# Shaping a minibinder against a methyltransferase DNA-binding domain

The surface covered by this binder was made of short helices and their connecting loops, with small residues such as glycine, alanine and proline lying among arginines and acidic side chains. It belonged to a methylated-DNA-[protein]-cysteine S-methyltransferase DNA binding domain-containing protein from Micrococcales. The binder was a three-helix protein of 64 residues.

Target sequence: MDDTRVERILRVVECLPAGQVATYGDVGAVVGESPRLVGRVLATWGSNVPWWRVCNARGEIPGHLEQAYSHWQDEGTPLRVDGRVALGAARMDADALARLSAQRLAELGEG

Starting binder: EESYFEDFYSQYAGSSKEEFLAEYDYLFKWMKKNIKGWPKKEQEKALKYLREEKIEIYKKFYGQ

Computed backbone of the complex, before any changes:
Amino acid sequence: MDDTRVERILRVVECLPAGQVATYGDVGAVVGESPRLVGRVLATWGSNVPWWRVCNARGEIPGHLEQAYSHWQDEGTPLRVDGRVALGAARMDADALARLSAQRLAELGEG
Amino acid sequence: EESYFEDFYSQYAGSSKEEFLAEYDYLFKWMKKNIKGWPKKEQEKALKYLREEKIEIYKKFYGQ
């Protein structure tokens, strides 16, 4: 995996506001990567971005649930009774995510 | 590692086939829009990976 693909994913995640989330697929759709690859990048390289704002389509972050839950509570992220993210209330619109990240992604081609 | 793969796929164990198909239709739509300015070869590669992933998951969780 080249560093530019990793950096694109990380830059999109950096744009997510507190209290909102995207799915791995939402991030992937912005940068042309599959949800599986987005998940792998965050697990490997995501320690310095708000990785807890990216979850699967069930509102979970496998392997990091305890840490993610603490962040979700701190940010007021809408949660289900079972503690998973309530995607219907918390999921950022894909169009908005693409717009918010567009400048950060364009800058990557210049550097 | 192998546990990462099992955790990744667990998200589909509770989803209906219809929810899964609708989610991937949504993802294809948005990916096509976002990559439209890319070189054509790169567009085809990205969509191929997403399609292959969709097929793999479908077979594992919804295929007979």

All structures and binding effects described here were predicted by computation, and none was measured in a laboratory. Each step made one or more replacements in the running best, initially the starting binder, and was ranked against it.

## The helices around target P35 and R36

The first step combined Y9A, G14S and E23R, and it ranked worse. Binder Y9, in helix 1, had formed a hydrogen bond to target R36, which an alanine side chain cannot make. Binder G14 had only grazed target R58, while E23, in helix 2, had formed a salt bridge with target R91. The variant could not be placed reliably on the target, and the loss could not be assigned to any one replacement.

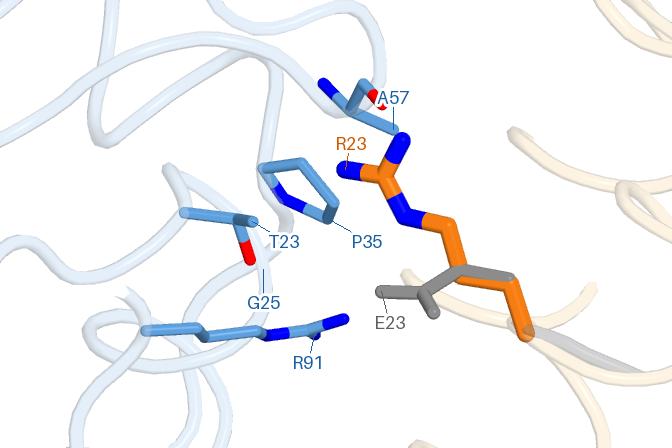
E23R overlaid on the earlier pose, with the old side chain in gray, the new one in orange, and target G25, P35, A57 and R91 in blue. Here and below, any dashes link polar atoms that lie close in one sampled model; the text counts only contacts that most of the models share.

E23D, W38Y and E53W together gave a predicted loss. In the running best, the binder's loop residue W38 lay against target V31 and G32. Binder E53, in helix 3, made hydrogen bonds to target S34 and the backbone of R36. Tryptophan cannot accept hydrogen bonds as a carboxylate does, which offered one explanation, although the smaller ring at 38 or the shorter acid at 23 may also have mattered. No dependable complex was obtained to show the new contacts.

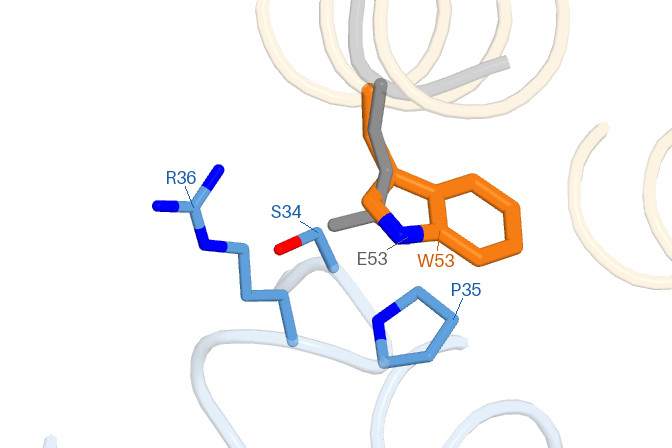
E53W superimposed on the earlier pose, beside target S34, P35 and R36.

With F5L, E23D and Y24L, the modelled interaction became weaker. Binder F5 had rested against target R36, and binder Y24 had brushed target P35. The step removed both aromatic rings and shortened the acid that had reached target R91. The variant's binding position was uncertain, and these effects could not be separated.

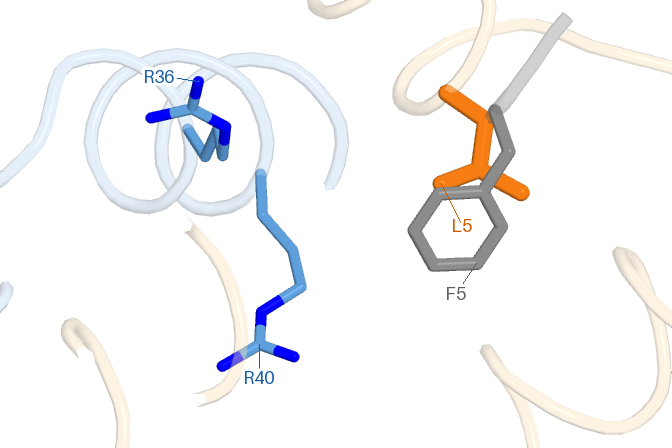
F5L beside target R36 and R40.

The variant carrying F8H, Q11M and L50F ranked worse. Binder F8 had covered target P35 and R36, and Q11 had lain against target N56 and R58 while hydrogen bonding to the backbone of A57. Histidine offered less nonpolar surface, methionine lacked the amide, and phenylalanine added bulk where L50 had just reached target S34 and P35. Any of these might explain why no convincing bound arrangement emerged.

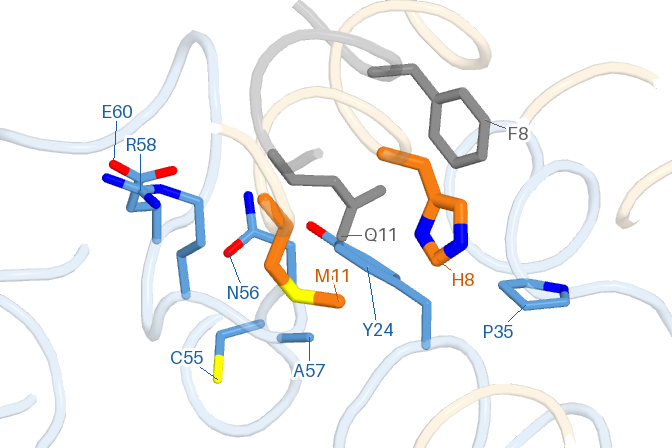
Q11M and F8H laid onto the earlier pose, with target P35, N56, A57 and R58.

E53R, made alone, produced a predicted loss. The original glutamate sat against target S34, P35 and R36 at the beginning of a target helix, where exposed backbone NH groups generally favor an acceptor with negative charge. Arginine is a positively charged donor and probably suited neither that backbone nor the neighboring target R36. Its own contacts could not be modelled with confidence.

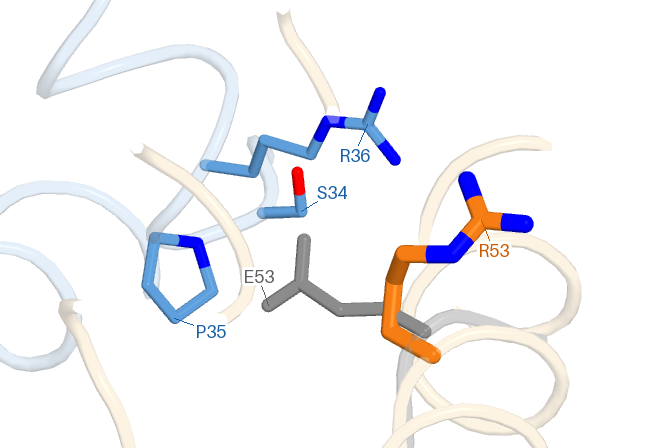
E53R overlaid on the earlier pose, next to target S34, P35 and R36.

## The contact faces of helices 2 and 3

The next step introduced Y26P, W30R and A46Y, and the modelled interaction weakened. Binder Y26 had made only marginal contact with target D26, R91 and A94, but proline could have distorted helix 2 itself. Binder W30 had leaned on target A94 and D95, and A46 had fitted against target G32, where a tyrosine may have lacked room. With no reliable placement of the variant, the cause remained open.

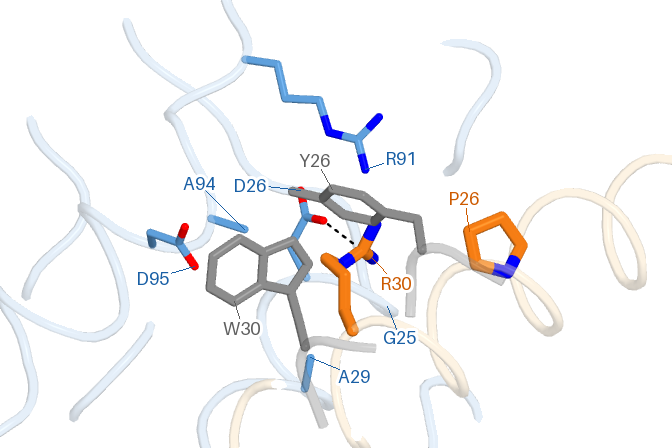
W30R and Y26P with target D26, A29, R91, A94 and D95.

The single replacement E23K left the ranking about the same. The glutamate had paired with target R91 but had also sat near the like-charged target D26, whereas lysine only skimmed target A57. An attraction and a repulsion disappeared together and may have roughly cancelled. The starting binder remained the running best.

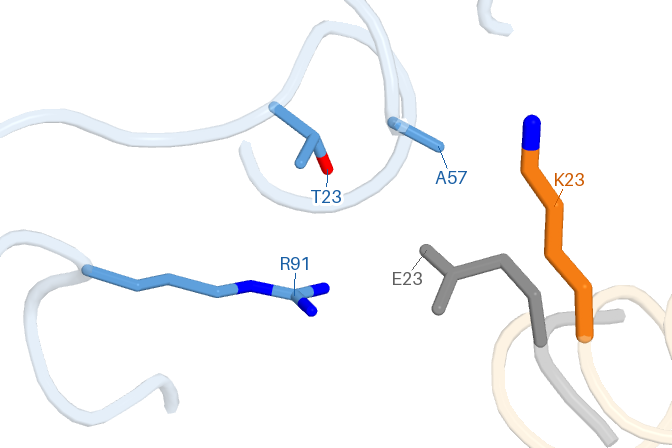
E23K near target T23, A57 and R91.

E53Q on its own ranked worse. Glutamine is nearly the same size as glutamate and can still form hydrogen bonds, yet the variant had no well-defined position on the target. Taken with E53R, this suggested that the site at target S34 and R36 favored the charged carboxylate itself, and that similar shape was insufficient.

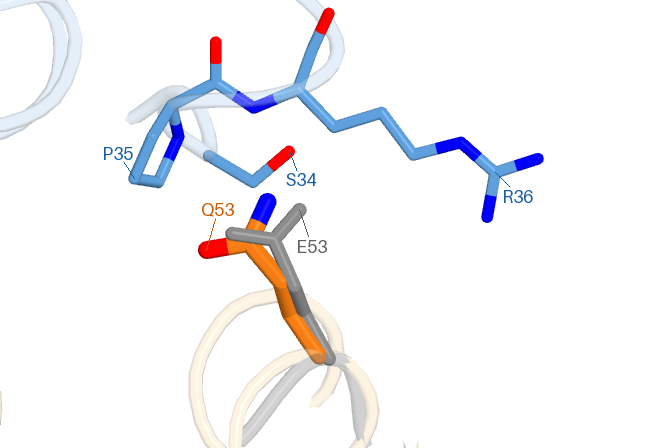
E53Q superimposed on the earlier pose, with target S34, P35 and R36.

## The target's N56–P62 loop and A29–A94 patch

G14K gave a predicted gain and was carried forward. Where glycine had scarcely met target R58, lysine lay against it, and a hydrogen bond involving the backbone joined the two residues. Binder E23 also gained contact with target A57. The added contact apparently outweighed the cost of bringing two positive charges together, and lysine's greater preference for helices may have helped at this end of helix 1.

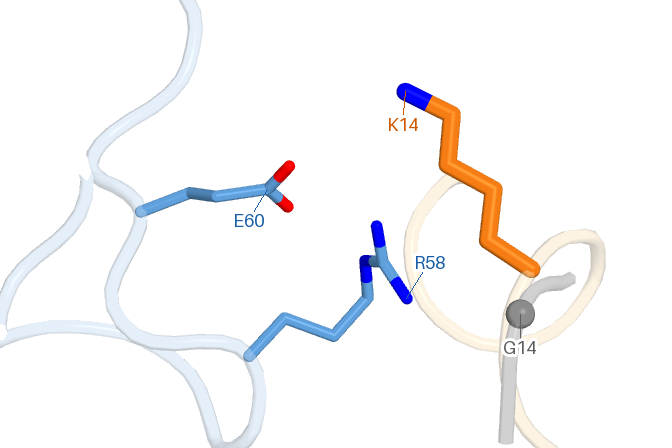
G14K beside target R58 and E60.

With W30L, the modelled interaction became far stronger, and this variant became the running best. Tryptophan had contacted target A94 and D95, whereas leucine settled against target A29 and A94. A compact aliphatic side chain probably fitted the two alanines better than a broad indole ring, letting the binder seat itself differently. Consistent with this, binder Y26 gained a hydrogen bond to target D26, and binder Y49 came against target R5. The close approaches of like charges, binder K14 to target R58 and binder E23 to target D26, also disappeared.

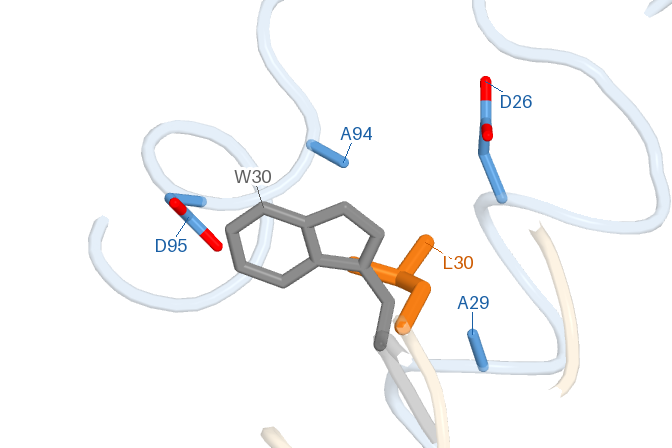
W30L with target D26, A29, A94 and D95.

F5D, D7F and Y49E together ranked better, and all three were kept. At binder position 5, a ring resting on target R36 gave way to an aspartate that formed salt bridges with target R36 and R40. At position 7, an aspartate that had hardly reached target P62 became a phenylalanine lying across target N56, E60, I61 and P62. Binder E49 replaced the tyrosine's contact with target R5 by a salt bridge, although it also approached the acidic target E33.

Elsewhere, binder L50 settled against target S34, Q11 lost its packing with target R58, and K14 again came near that arginine's charge. Matching acids to arginines and a ring to the loop plausibly explained the predicted gain, but the step did not isolate any one replacement.

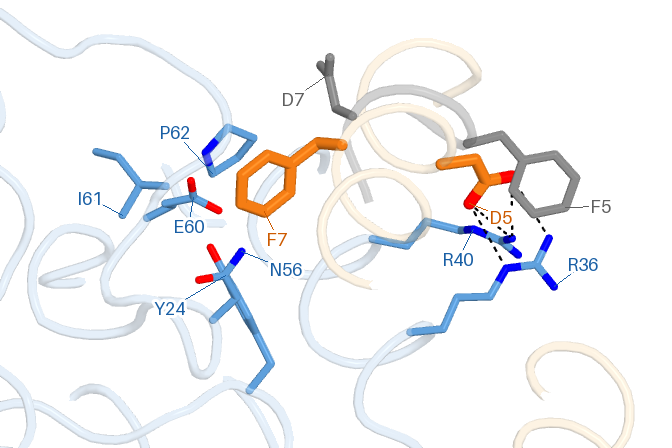
D7F and F5D with target R36, R40, N56, E60, I61 and P62.

## Along helices 1 and 3

E1Q made no appreciable difference to the ranking and was not kept. The binder's first residue exchanged a glancing contact with target R40 for a hydrogen bond to target T44. Chain ends are often mobile and exposed to water, which may be why the bond counted for little.

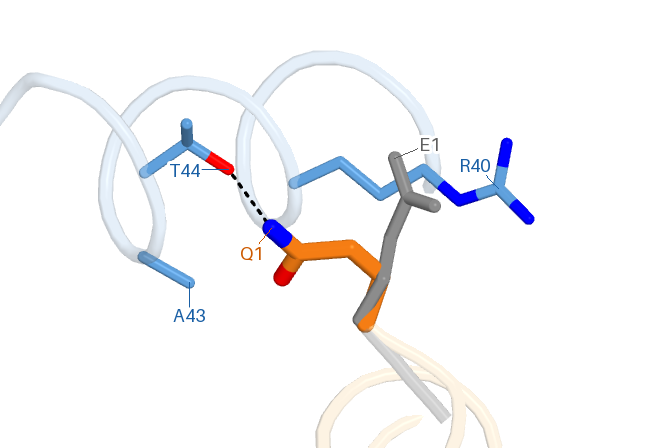
E1Q near target R40, A43 and T44.

The combination of Q11G, Y24M and A46G brought a large predicted loss. Binder Q11 had rested on target N56, but glycine only grazed target R58. Binder M24 had no steady contact where tyrosine had brushed target P35, and G46 retained little of the alanine's contact with target G32. Binder Y4 also lost its packing with target P62, F8 its packing with target R36, and Y26 its hydrogen bond to target D26. Glycines in two helices may have loosened the scaffold as well as removing contact surface, though a contribution from Y24M could not be excluded.

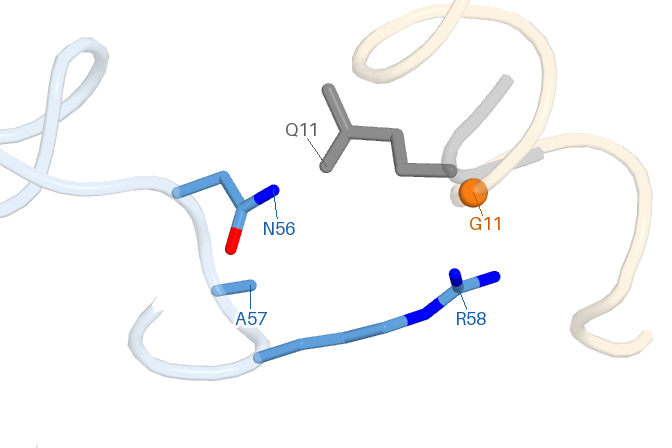
Q11G beside target N56, A57 and R58.

A step combining E1N, F7Y and E53D ranked far worse. Binder N1 made only faint contact with target T44. Y7 kept target P62 but lost the packing that phenylalanine had made with target N56, E60 and I61, perhaps because the added hydroxyl displaced the ring. Binder D53 retained the hydrogen bond to target S34 and formed a salt bridge with R36, yet the shorter acid no longer lay against target P35 and R36. Binder Y4 and L27 also lost their packing with target P62 and P35, respectively. Chemically conservative replacements thus appeared, in combination, to cost more in fit than a salt bridge could repay.

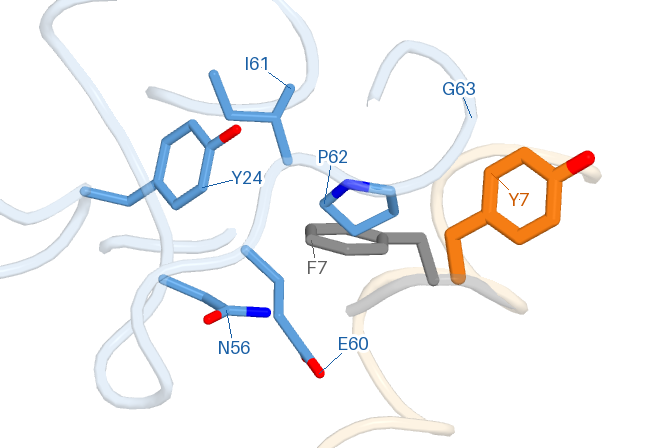
F7Y with target N56, E60, I61 and P62.

After S15N, the modelled interaction was essentially unchanged, and the running best stood. Serine in this binder loop had lightly touched target R58, and asparagine formed a hydrogen bond with it. As at position 1, the new bond may have done little more than replace one to water.

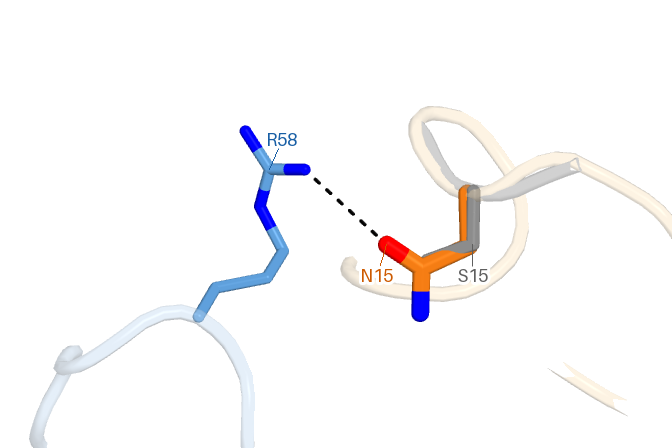
S15N next to target R58.

E49P ranked about level with the running best and was not carried forward. Proline, which just reached target S34, removed both the salt bridge with target R5 and the unfavorable approach to target E33, so the two effects may have offset each other. Binder L50 shifted from target S34 to P35, while E53 lost its packing with P35. Proline usually disturbs a helix, and the contacts did not explain why it was tolerated here.

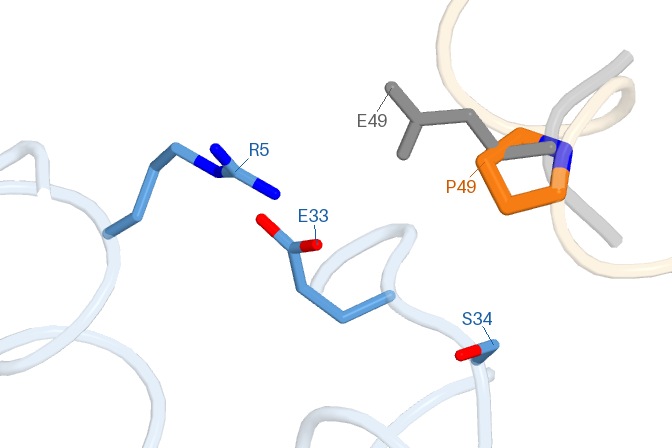
E49P with target R5, E33 and S34.

## The whole interface

The best design overall carried F5D, D7F, G14K, W30L and Y49E. It ranked far better than the starting binder, and its interface was predicted with confidence.

Final binder: EESYDEFFYSQYAKSSKEEFLAEYDYLFKLMKKNIKGWPKKEQEKALKELREEKIEIYKKFYGQ

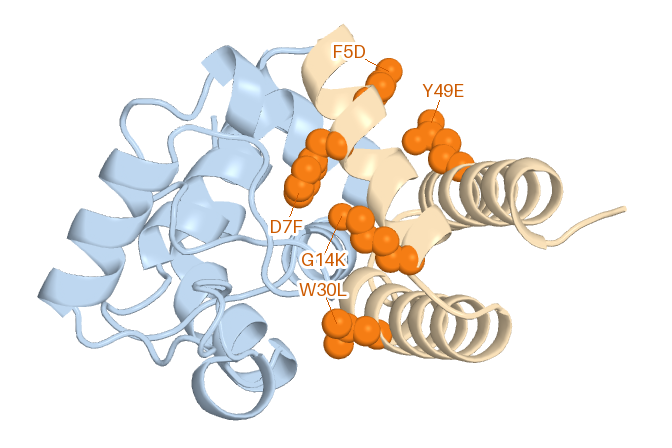
The final complex, with the target in pale blue, the binder in pale orange and the side chains that differ from the start as orange spheres.

The predictions most clearly favored three binder residues, each tested by single replacement. These were a compact leucine at 30 against target A29 and A94, a glutamate at 53 against target S34, P35 and R36, and a lysine rather than glycine at 14. In the final model, that lysine lay along target R58 and formed a salt bridge with target E60.

Less directly, the combined steps favored an acid at binder position 5 facing target R36 and R40, and phenylalanine at 7 on the target's N56–P62 loop. Binder Y4, F8, Y9 and E56 completed the cluster around target R36, while L27, M31, N34, W38 and A46 covered the target between G25 and E33. Binder positions 1, 15, 23 and 49 each tolerated a replacement.

The predictions disfavored a neutral or positive side chain at 53 and a bulky tryptophan at 30. They also went strongly against combinations that put glycine at 11 and 46, or that paired tyrosine at 7 with a shorter acid at 53. Extra hydrogen bonds from the binder's loops brought no clear predicted gain, and the better-ranked designs instead joined close nonpolar packing with acids placed around target R36.